The target was a cyclophilin TM1367-like domain-containing protein from Vulcanisaeta, possibly represented here by a single domain. Its binding site was an exposed stretch of strand, flanked by helical segments and a glycine-containing loop, and the binder was an 80-residue minibinder. No experiment stood behind the structures or the binding outcomes, all of which were predictions.

Target sequence: MQLSGDFRVMNVKGTDYKGIVRLEMSSESGVSLALEYPRDVIGVDIKQGDNVKVSISNEKDPNYASNWDVYMNGVVYYVGGNIIKISIGGLIMDVNNFKNDVKVGEKVYIGLKVLK

Starting binder sequence: SLEEVMKQALAKLGISYDDAKNDPNFDVERDGDTITVFDKDAKIQYALTKEGDSYILDKSVYDDDDGEFAIIGVEEIPIQ

This is the structural model for those sequences.
Amino acid sequence: MQLSGDFRVMNVKGTDYKGIVRLEMSSESGVSLALEYPRDVIGVDIKQGDNVKVSISNEKDPNYASNWDVYMNGVVYYVGGNIIKISIGGLIMDVNNFKNDVKVGEKVYIGLKVLK
Amino acid sequence: SLEEVMKQALAKLGISYDDAKNDPNFDVERDGDTITVFDKDAKIQYALTKEGDSYILDKSVYDDDDGEFAIIGVEEIPIQ
């Protein structure tokens, strides 16, 4: 899986889990992301209206700590219709309208960079 | 030092490193250039490693279902 682009945070919604918010982000290409984001643990605030550079790749960035504000890893557990679902230690990321070949069981690395 | 950097990093997250060392809900270990702090209740691990001219703080979540850690956060802290 190889996804890279700039996304705008459309919504930040509370969840039933303390310290975890649901980030909903969209790109101009029509791809959208929903992420269960453990804001308090990560310590990086991402707010509605922010622009965020997103990378999802099968390859770990050897410079991940310097290139990204947030770096995660997970496994693709569902591929169907126009949706891909990724588990990040039990936190869920939905990827909508992404039209590349993706297989269940793929290990992925997710980078987020908050843009000014 | 590694210990002082971990202290400051955890303090920003509302965690007292010194209290964690004496708290049975935390596992605090040091192995060479790495300190790990595992919060058993939250299932969150903080690992601070000295690498070159920086300290790298990794944050991971433990998934009981597969017995593995998944990275959820990272911070690079330059050495002064």

In the starting model, the binder's fifth strand paired with target Tyr71 and Asn73 through backbone hydrogen bonds. Binder side chains reached three neighbouring regions of the target: the helical patch at Val41 and Ile42, another from Tyr64 to Ser66, and the loop at Gly89. Each variant was made from, and compared with, the best design up to that point, termed the parent.

After the edit of lysine 59 to arginine, the predicted affinity for the target was lower. From the binder's fourth strand, Lys59 had hydrogen-bonded to the backbone of target Val41 and Ile42, whereas the variant could not be placed reliably. A compact amine probably suited those backbone carbonyls better than a broad guanidinium group.

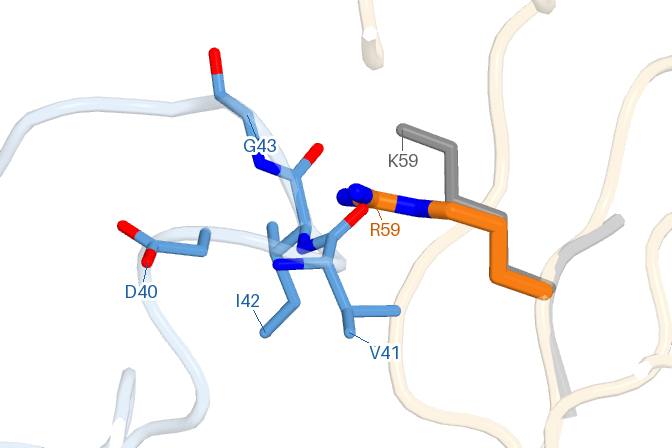
Lysine 59 (gray) to arginine (orange), laid onto the parent's pose, with target Asp40, Val41, Ile42 and Gly43 in blue. Throughout, dashed lines are the polar contacts of just the one model drawn; the discussion ignores those that don't recur across predictions.

The aspartate 58 to glutamine variant lost predicted affinity. Asp58, also on the binder's fourth strand, had formed a hydrogen bond with target Tyr64. The variant's pose was uncertain, but a longer, neutral side chain may have been a poorer partner for the tyrosine.

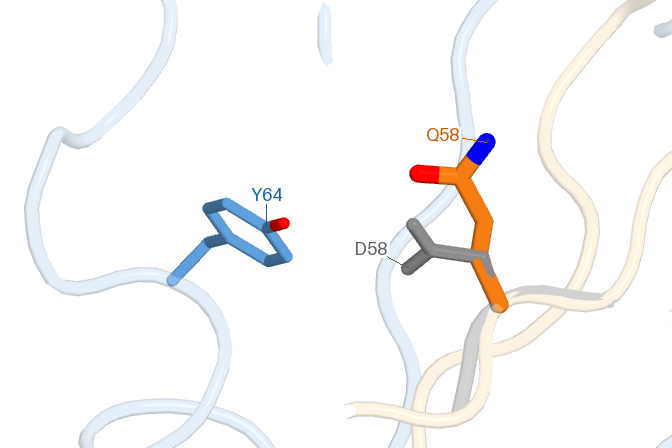
Aspartate 58 to glutamine, beside target Tyr64.

The expected effect of changing glutamate 76 to arginine was stronger binding, and this variant became the parent. On the binder's fifth strand, glutamate had rested against target Ala65 and Ser66, while arginine retained only Ala65. The charge reversal may have helped, but the contacts did not explain the gain.

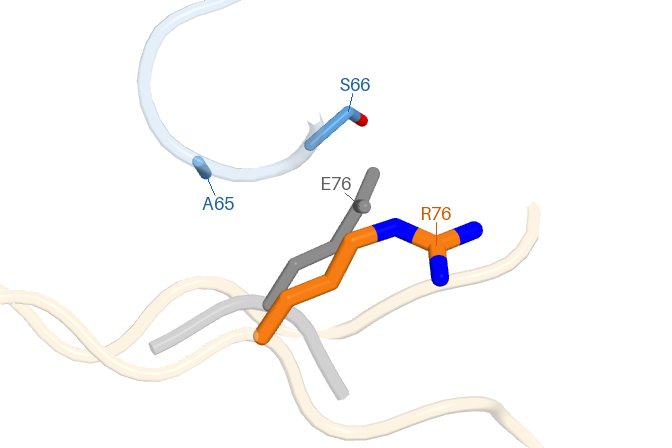
Glutamate 76 to arginine, beside target Ala65 and Ser66.

Modelled affinity after the edit of isoleucine 44 to glutamine stood below that of the parent. Ile44, on the binder's third strand, had lain against target Val41, and no dependable complex emerged with glutamine. A polar amide was presumably a poor match for that aliphatic surface.

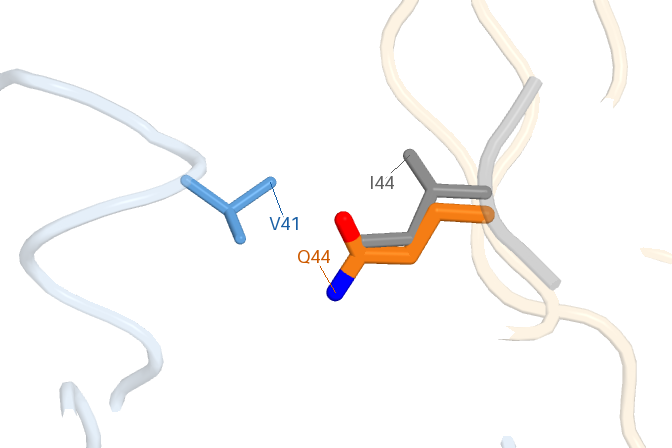
Isoleucine 44 to glutamine, beside target Val41.

After the edit of isoleucine 71 to leucine, the computed affinity was much higher, and the edit was carried forward. This fifth-strand residue kept its backbone hydrogen bonds with target Asn73 and its contact with target Met72. It also gained packing against target Tyr71, although binder Val74 lost its own contact with that ring. Moving the branch point one carbon outward apparently let the side chain reach the tyrosine without disturbing the strand pairing.

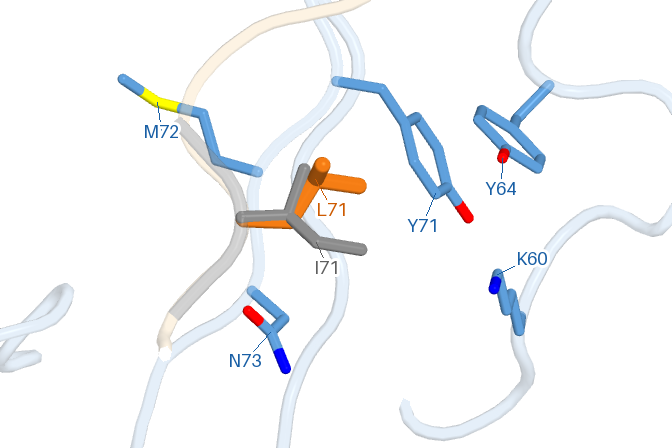
Isoleucine 71 to leucine, with target Tyr71, Met72 and Asn73.

The variant combining aspartate 63 to glutamate with leucine 71 to isoleucine lost much of its predicted affinity. Binder Glu63, on the fourth strand, only grazed target Gly89, where aspartate had packed. The binder shifted, and its Ile71 left target Tyr71 and Asn73 to lie among Pro38, Ile42, Met72 and Ile88. Binder Lys59 gained packing on target Ile42, but binder Gly73 lost its strand pairing, and Asp58 and Val61 their packing. Reversing the leucine edit plausibly explained much of the loss, although the glutamate's share was unresolved.

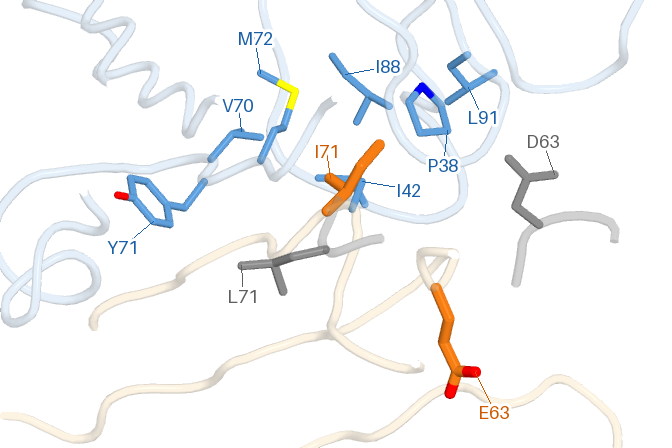
Leucine 71 to isoleucine and aspartate 63 to glutamate, with target Pro38, Ile42, Tyr71, Met72 and Ile88.

The predicted effect of changing leucine 13 to arginine was weaker binding. From the binder's first helix, both side chains only brushed target Asp40 and Val41. Arginine formed no salt bridge with the nearby aspartate, and these marginal contacts left the decline unexplained.

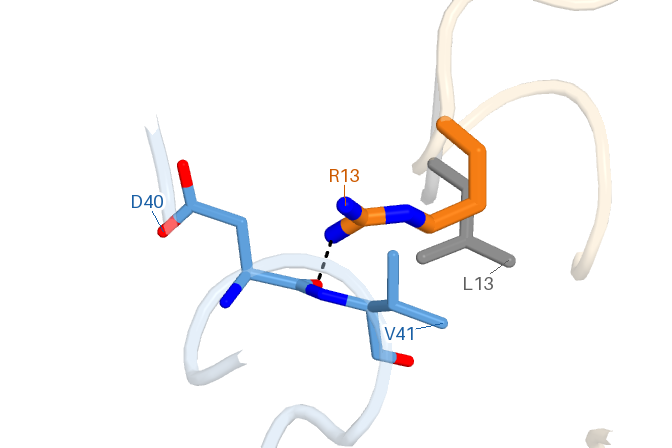
Leucine 13 to arginine, near target Asp40 and Val41.

Computed affinity after the edits of isoleucine 56 to threonine and aspartate 58 to glutamate stood far below that of the parent. Binder Ile56, on the fourth strand, had packed against target Ala65, which the smaller, polar threonine scarcely reached. Binder Glu58 kept the hydrogen bond to target Tyr64 but lost the packing that aspartate made there, while binder Val74 regained target Tyr71. A looser fit against this helical patch was a likely cause, though neither edit was isolated.

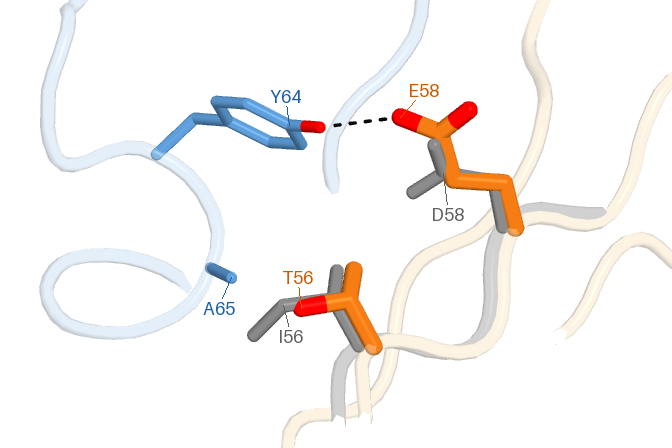
Aspartate 58 to glutamate and isoleucine 56 to threonine, beside target Tyr64 and Ala65.

After the edit of aspartate 58 to glycine, the predicted affinity was much lower. Glycine removed the side chain that had both hydrogen-bonded to and packed against target Tyr64, and the binder had no well-defined placement. Added flexibility in the strand may have compounded the loss.

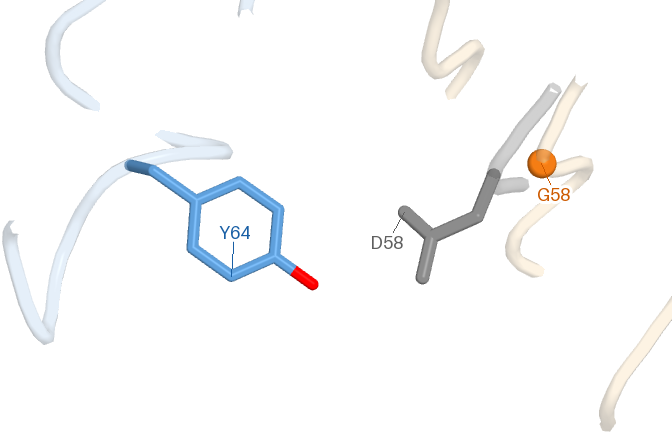
Aspartate 58 to glycine, beside target Tyr64.

The leucine 71 to valine variant showed a large loss of modelled affinity. Leucine had covered target Tyr71 and Met72 while its backbone paired with Asn73, but valine gave no trustworthy pose. Valine, like isoleucine, branches at the beta carbon, which suggested that leucine's shape mattered beyond its hydrophobicity.

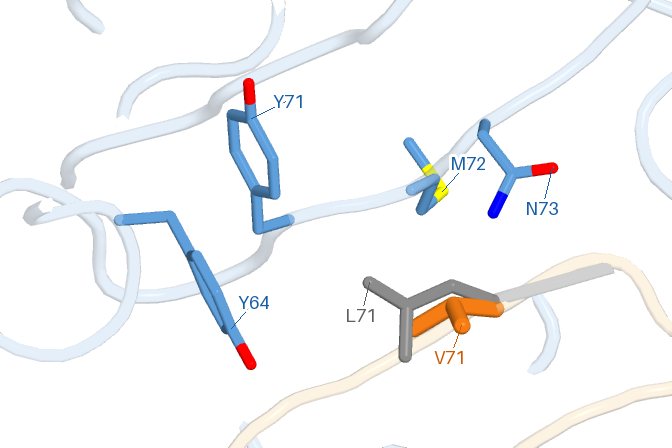
Leucine 71 to valine, with target Tyr64, Tyr71, Met72 and Asn73.

The expected effect of changing leucine 13 to valine and glycine 73 to glutamine was much weaker binding. Binder Val13 remained peripheral to target Asp40 and Val41. On the fifth strand, binder Gln73 kept the backbone pairing with target Tyr71, adding contact with target Ile42 and a hydrogen bond to the backbone of Asp69. However, binder Ile56 and Asp58 lost their hold on target Ala65 and Tyr64. Accommodating glutamine may have displaced them, although the two edits could not be separated.

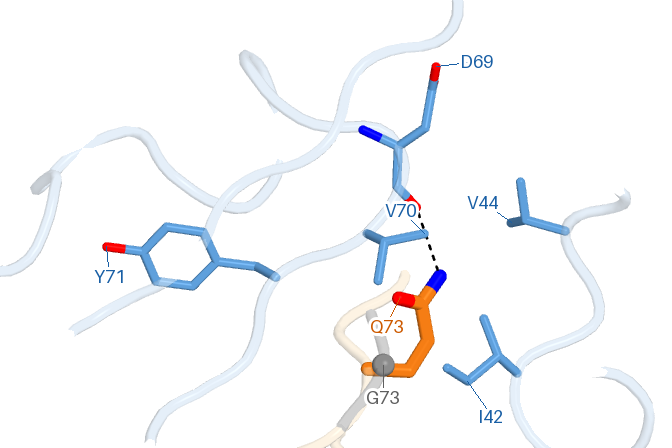
Glycine 73 to glutamine, with target Ile42, Asp69, Val70 and Tyr71.

Predicted affinity after the edits of isoleucine 56 to leucine and leucine 71 to phenylalanine stood below that of the parent. Binder Leu56 still met target Ala65, but the pose moved, and Phe71 settled among target Pro38, Ile42, Met72, Ile88 and Leu91 without the hydrogen bonds to Asn73. Binder Phe69 gained contacts with target Lys60, Tyr71 and Met72, whereas binder Lys59 released target Val41 and binder Asp58 no longer packed against target Tyr64. The new hydrophobic contacts seemed not to repay those surrendered.

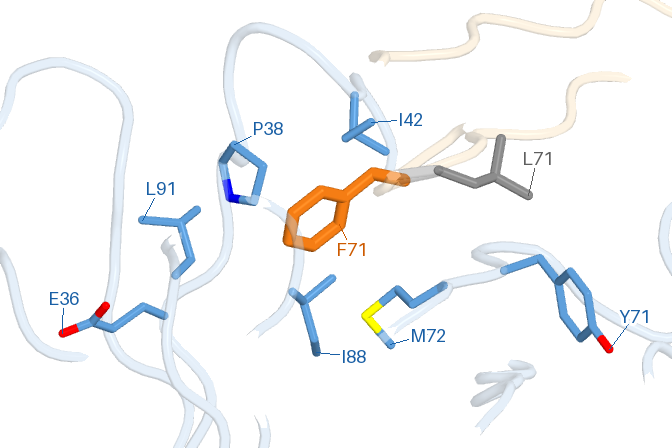
Leucine 71 to phenylalanine, with target Pro38, Ile42, Tyr71, Met72, Ile88 and Leu91.

After the edit of tyrosine 46 to phenylalanine, the computed affinity was about the same, and the parent was retained. Either ring, on the binder's third strand, made only glancing contact with target Val41, so the hydroxyl appeared to contribute little.

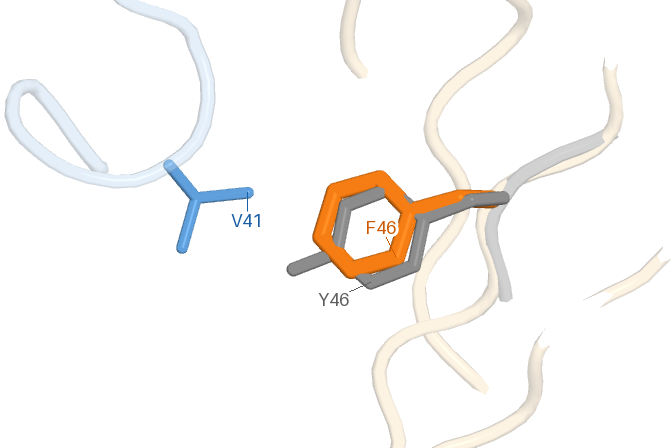
Tyrosine 46 to phenylalanine, near target Val41.

The isoleucine 56 to tryptophan variant lost a great deal of predicted affinity. Isoleucine had fitted against target Ala65, whereas the variant could not be positioned with confidence. The indole was probably too bulky for the space beside that helical segment.

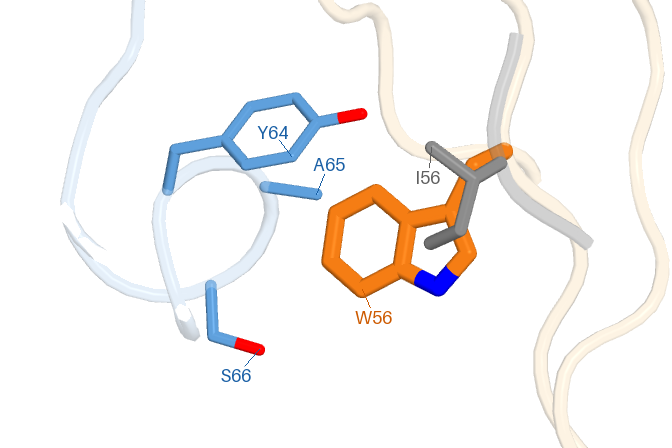
Isoleucine 56 to tryptophan, laid onto the parent's pose, with target Tyr64, Ala65 and Ser66.

The modelled effect of changing isoleucine 72 to methionine was much weaker binding. Binder Ile72, on the fifth strand, had lightly touched a hydrophobic surface that included target Pro38, Val41, Ile42, Met72, Ile88 and Leu91. Methionine packed against Pro38 alone. The contacts hardly accounted for so large a loss, but isoleucine may have matched the surface more evenly and steadied the strand.

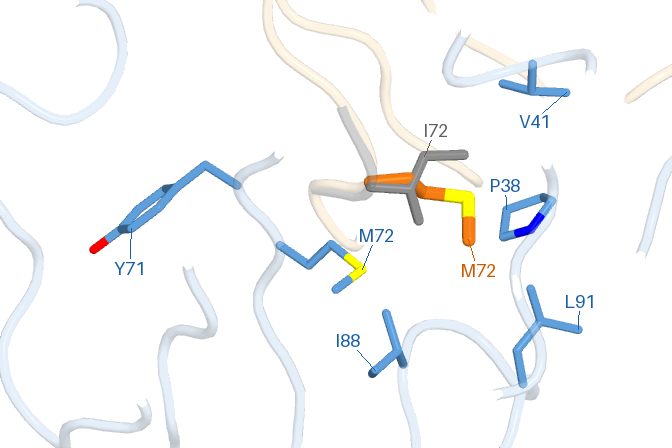
Isoleucine 72 to methionine, with target Pro38, Val41, Met72, Ile88 and Leu91.

Expected affinity after the edits of alanine 70 to serine and isoleucine 72 to valine stood far below that of the parent. Binder Ala70 had skimmed target Asn73, Ile88 and Gly89, close to the surface beneath binder Ile72, and the variant yielded no reliable complex. Both edits made the fifth strand less hydrophobic, and either could have been responsible.

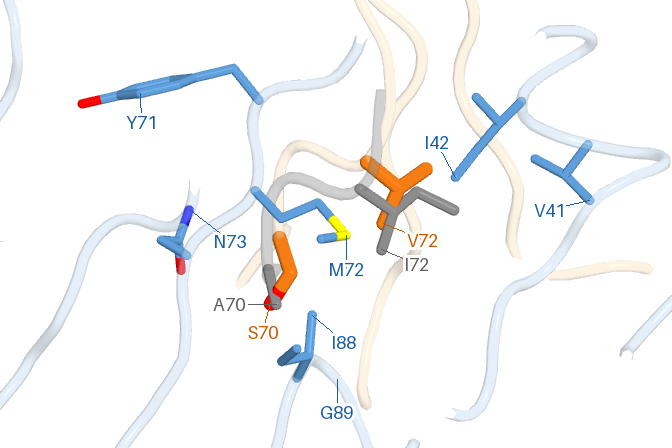
Isoleucine 72 to valine and alanine 70 to serine, with target Val41, Ile42, Met72, Asn73, Ile88 and Gly89.

After the edits of aspartate 27 to threonine and valine 61 to leucine, the predicted affinity was higher, and both passed into the parent. Position 27, on the binder's first strand, had no consistent target contact before or after. On the fourth strand, Leu61 kept valine's contact with target Gly89 and extended to target Leu91. This added hydrophobic packing was the more evident explanation, although neither edit was examined alone.

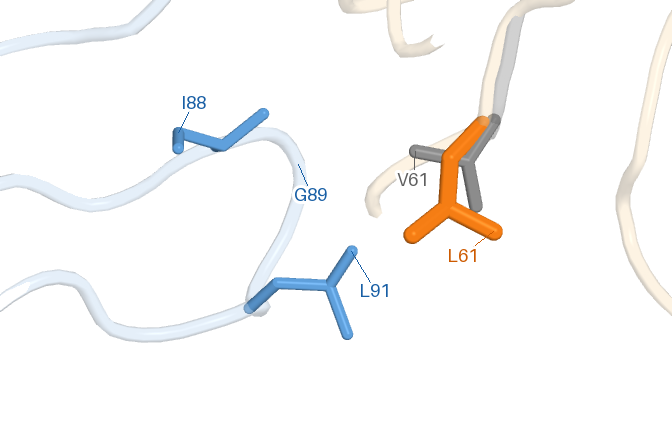
Valine 61 to leucine, with target Ile88, Gly89 and Leu91.

The isoleucine 56 to leucine variant lost computed affinity. Isoleucine's packing against target Ala65 gave way to faint contact with Tyr64 and Ala65, and binder Arg76 lost the contacts it made in this parent with target Ala65 and Ser66. Isoleucine's particular shape appeared to seat this part of the binder against the helix.

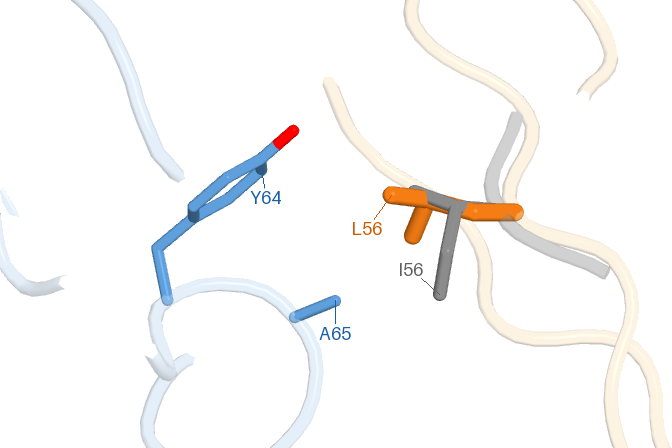
Isoleucine 56 to leucine, beside target Tyr64 and Ala65.

The best design overall carried aspartate 27 to threonine, valine 61 to leucine, isoleucine 71 to leucine and glutamate 76 to arginine. It was predicted to bind far more strongly than the starting design, and its interface was modelled with confidence.

Final binder sequence: SLEEVMKQALAKLGISYDDAKNDPNFTVERDGDTITVFDKDAKIQYALTKEGDSYILDKSLYDDDDGEFALIGVERIPIQ

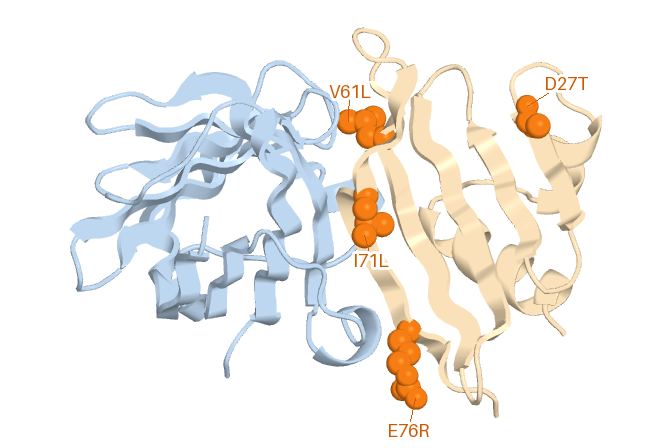
The final complex, with the target in pale blue, the binder in pale orange and the side chains that differ from the start as orange spheres.

Taken together, the predictions favoured a binder whose fifth strand paired with target Asn73 and Tyr71 through positions 71 and 73. Leucine was preferred at binder position 71, where it covered target Tyr71 and Met72, followed by isoleucine at 72 and, less certainly, glycine at 73. The favoured polar anchors were binder Asp58 for target Tyr64 and binder Lys59 for the backbone of target Val41 and Ile42. Around them lay aliphatic side chains of moderate size: binder Ile44 against target Val41, binder Ile56 against target Ala65 and, probably, binder Leu61 against target Gly89 and Leu91. Arginine was preferred to glutamate at binder position 76.

The predictions disfavoured a polar side chain at binder position 44, arginine at 13 or 59, great bulk at 56, beta branching at 71, and new contacts gained at the expense of the strand pairing or the polar anchors. Hydrophobicity alone was an insufficient guide, since leucine outranked isoleucine at binder position 71 while the order was reversed at position 56.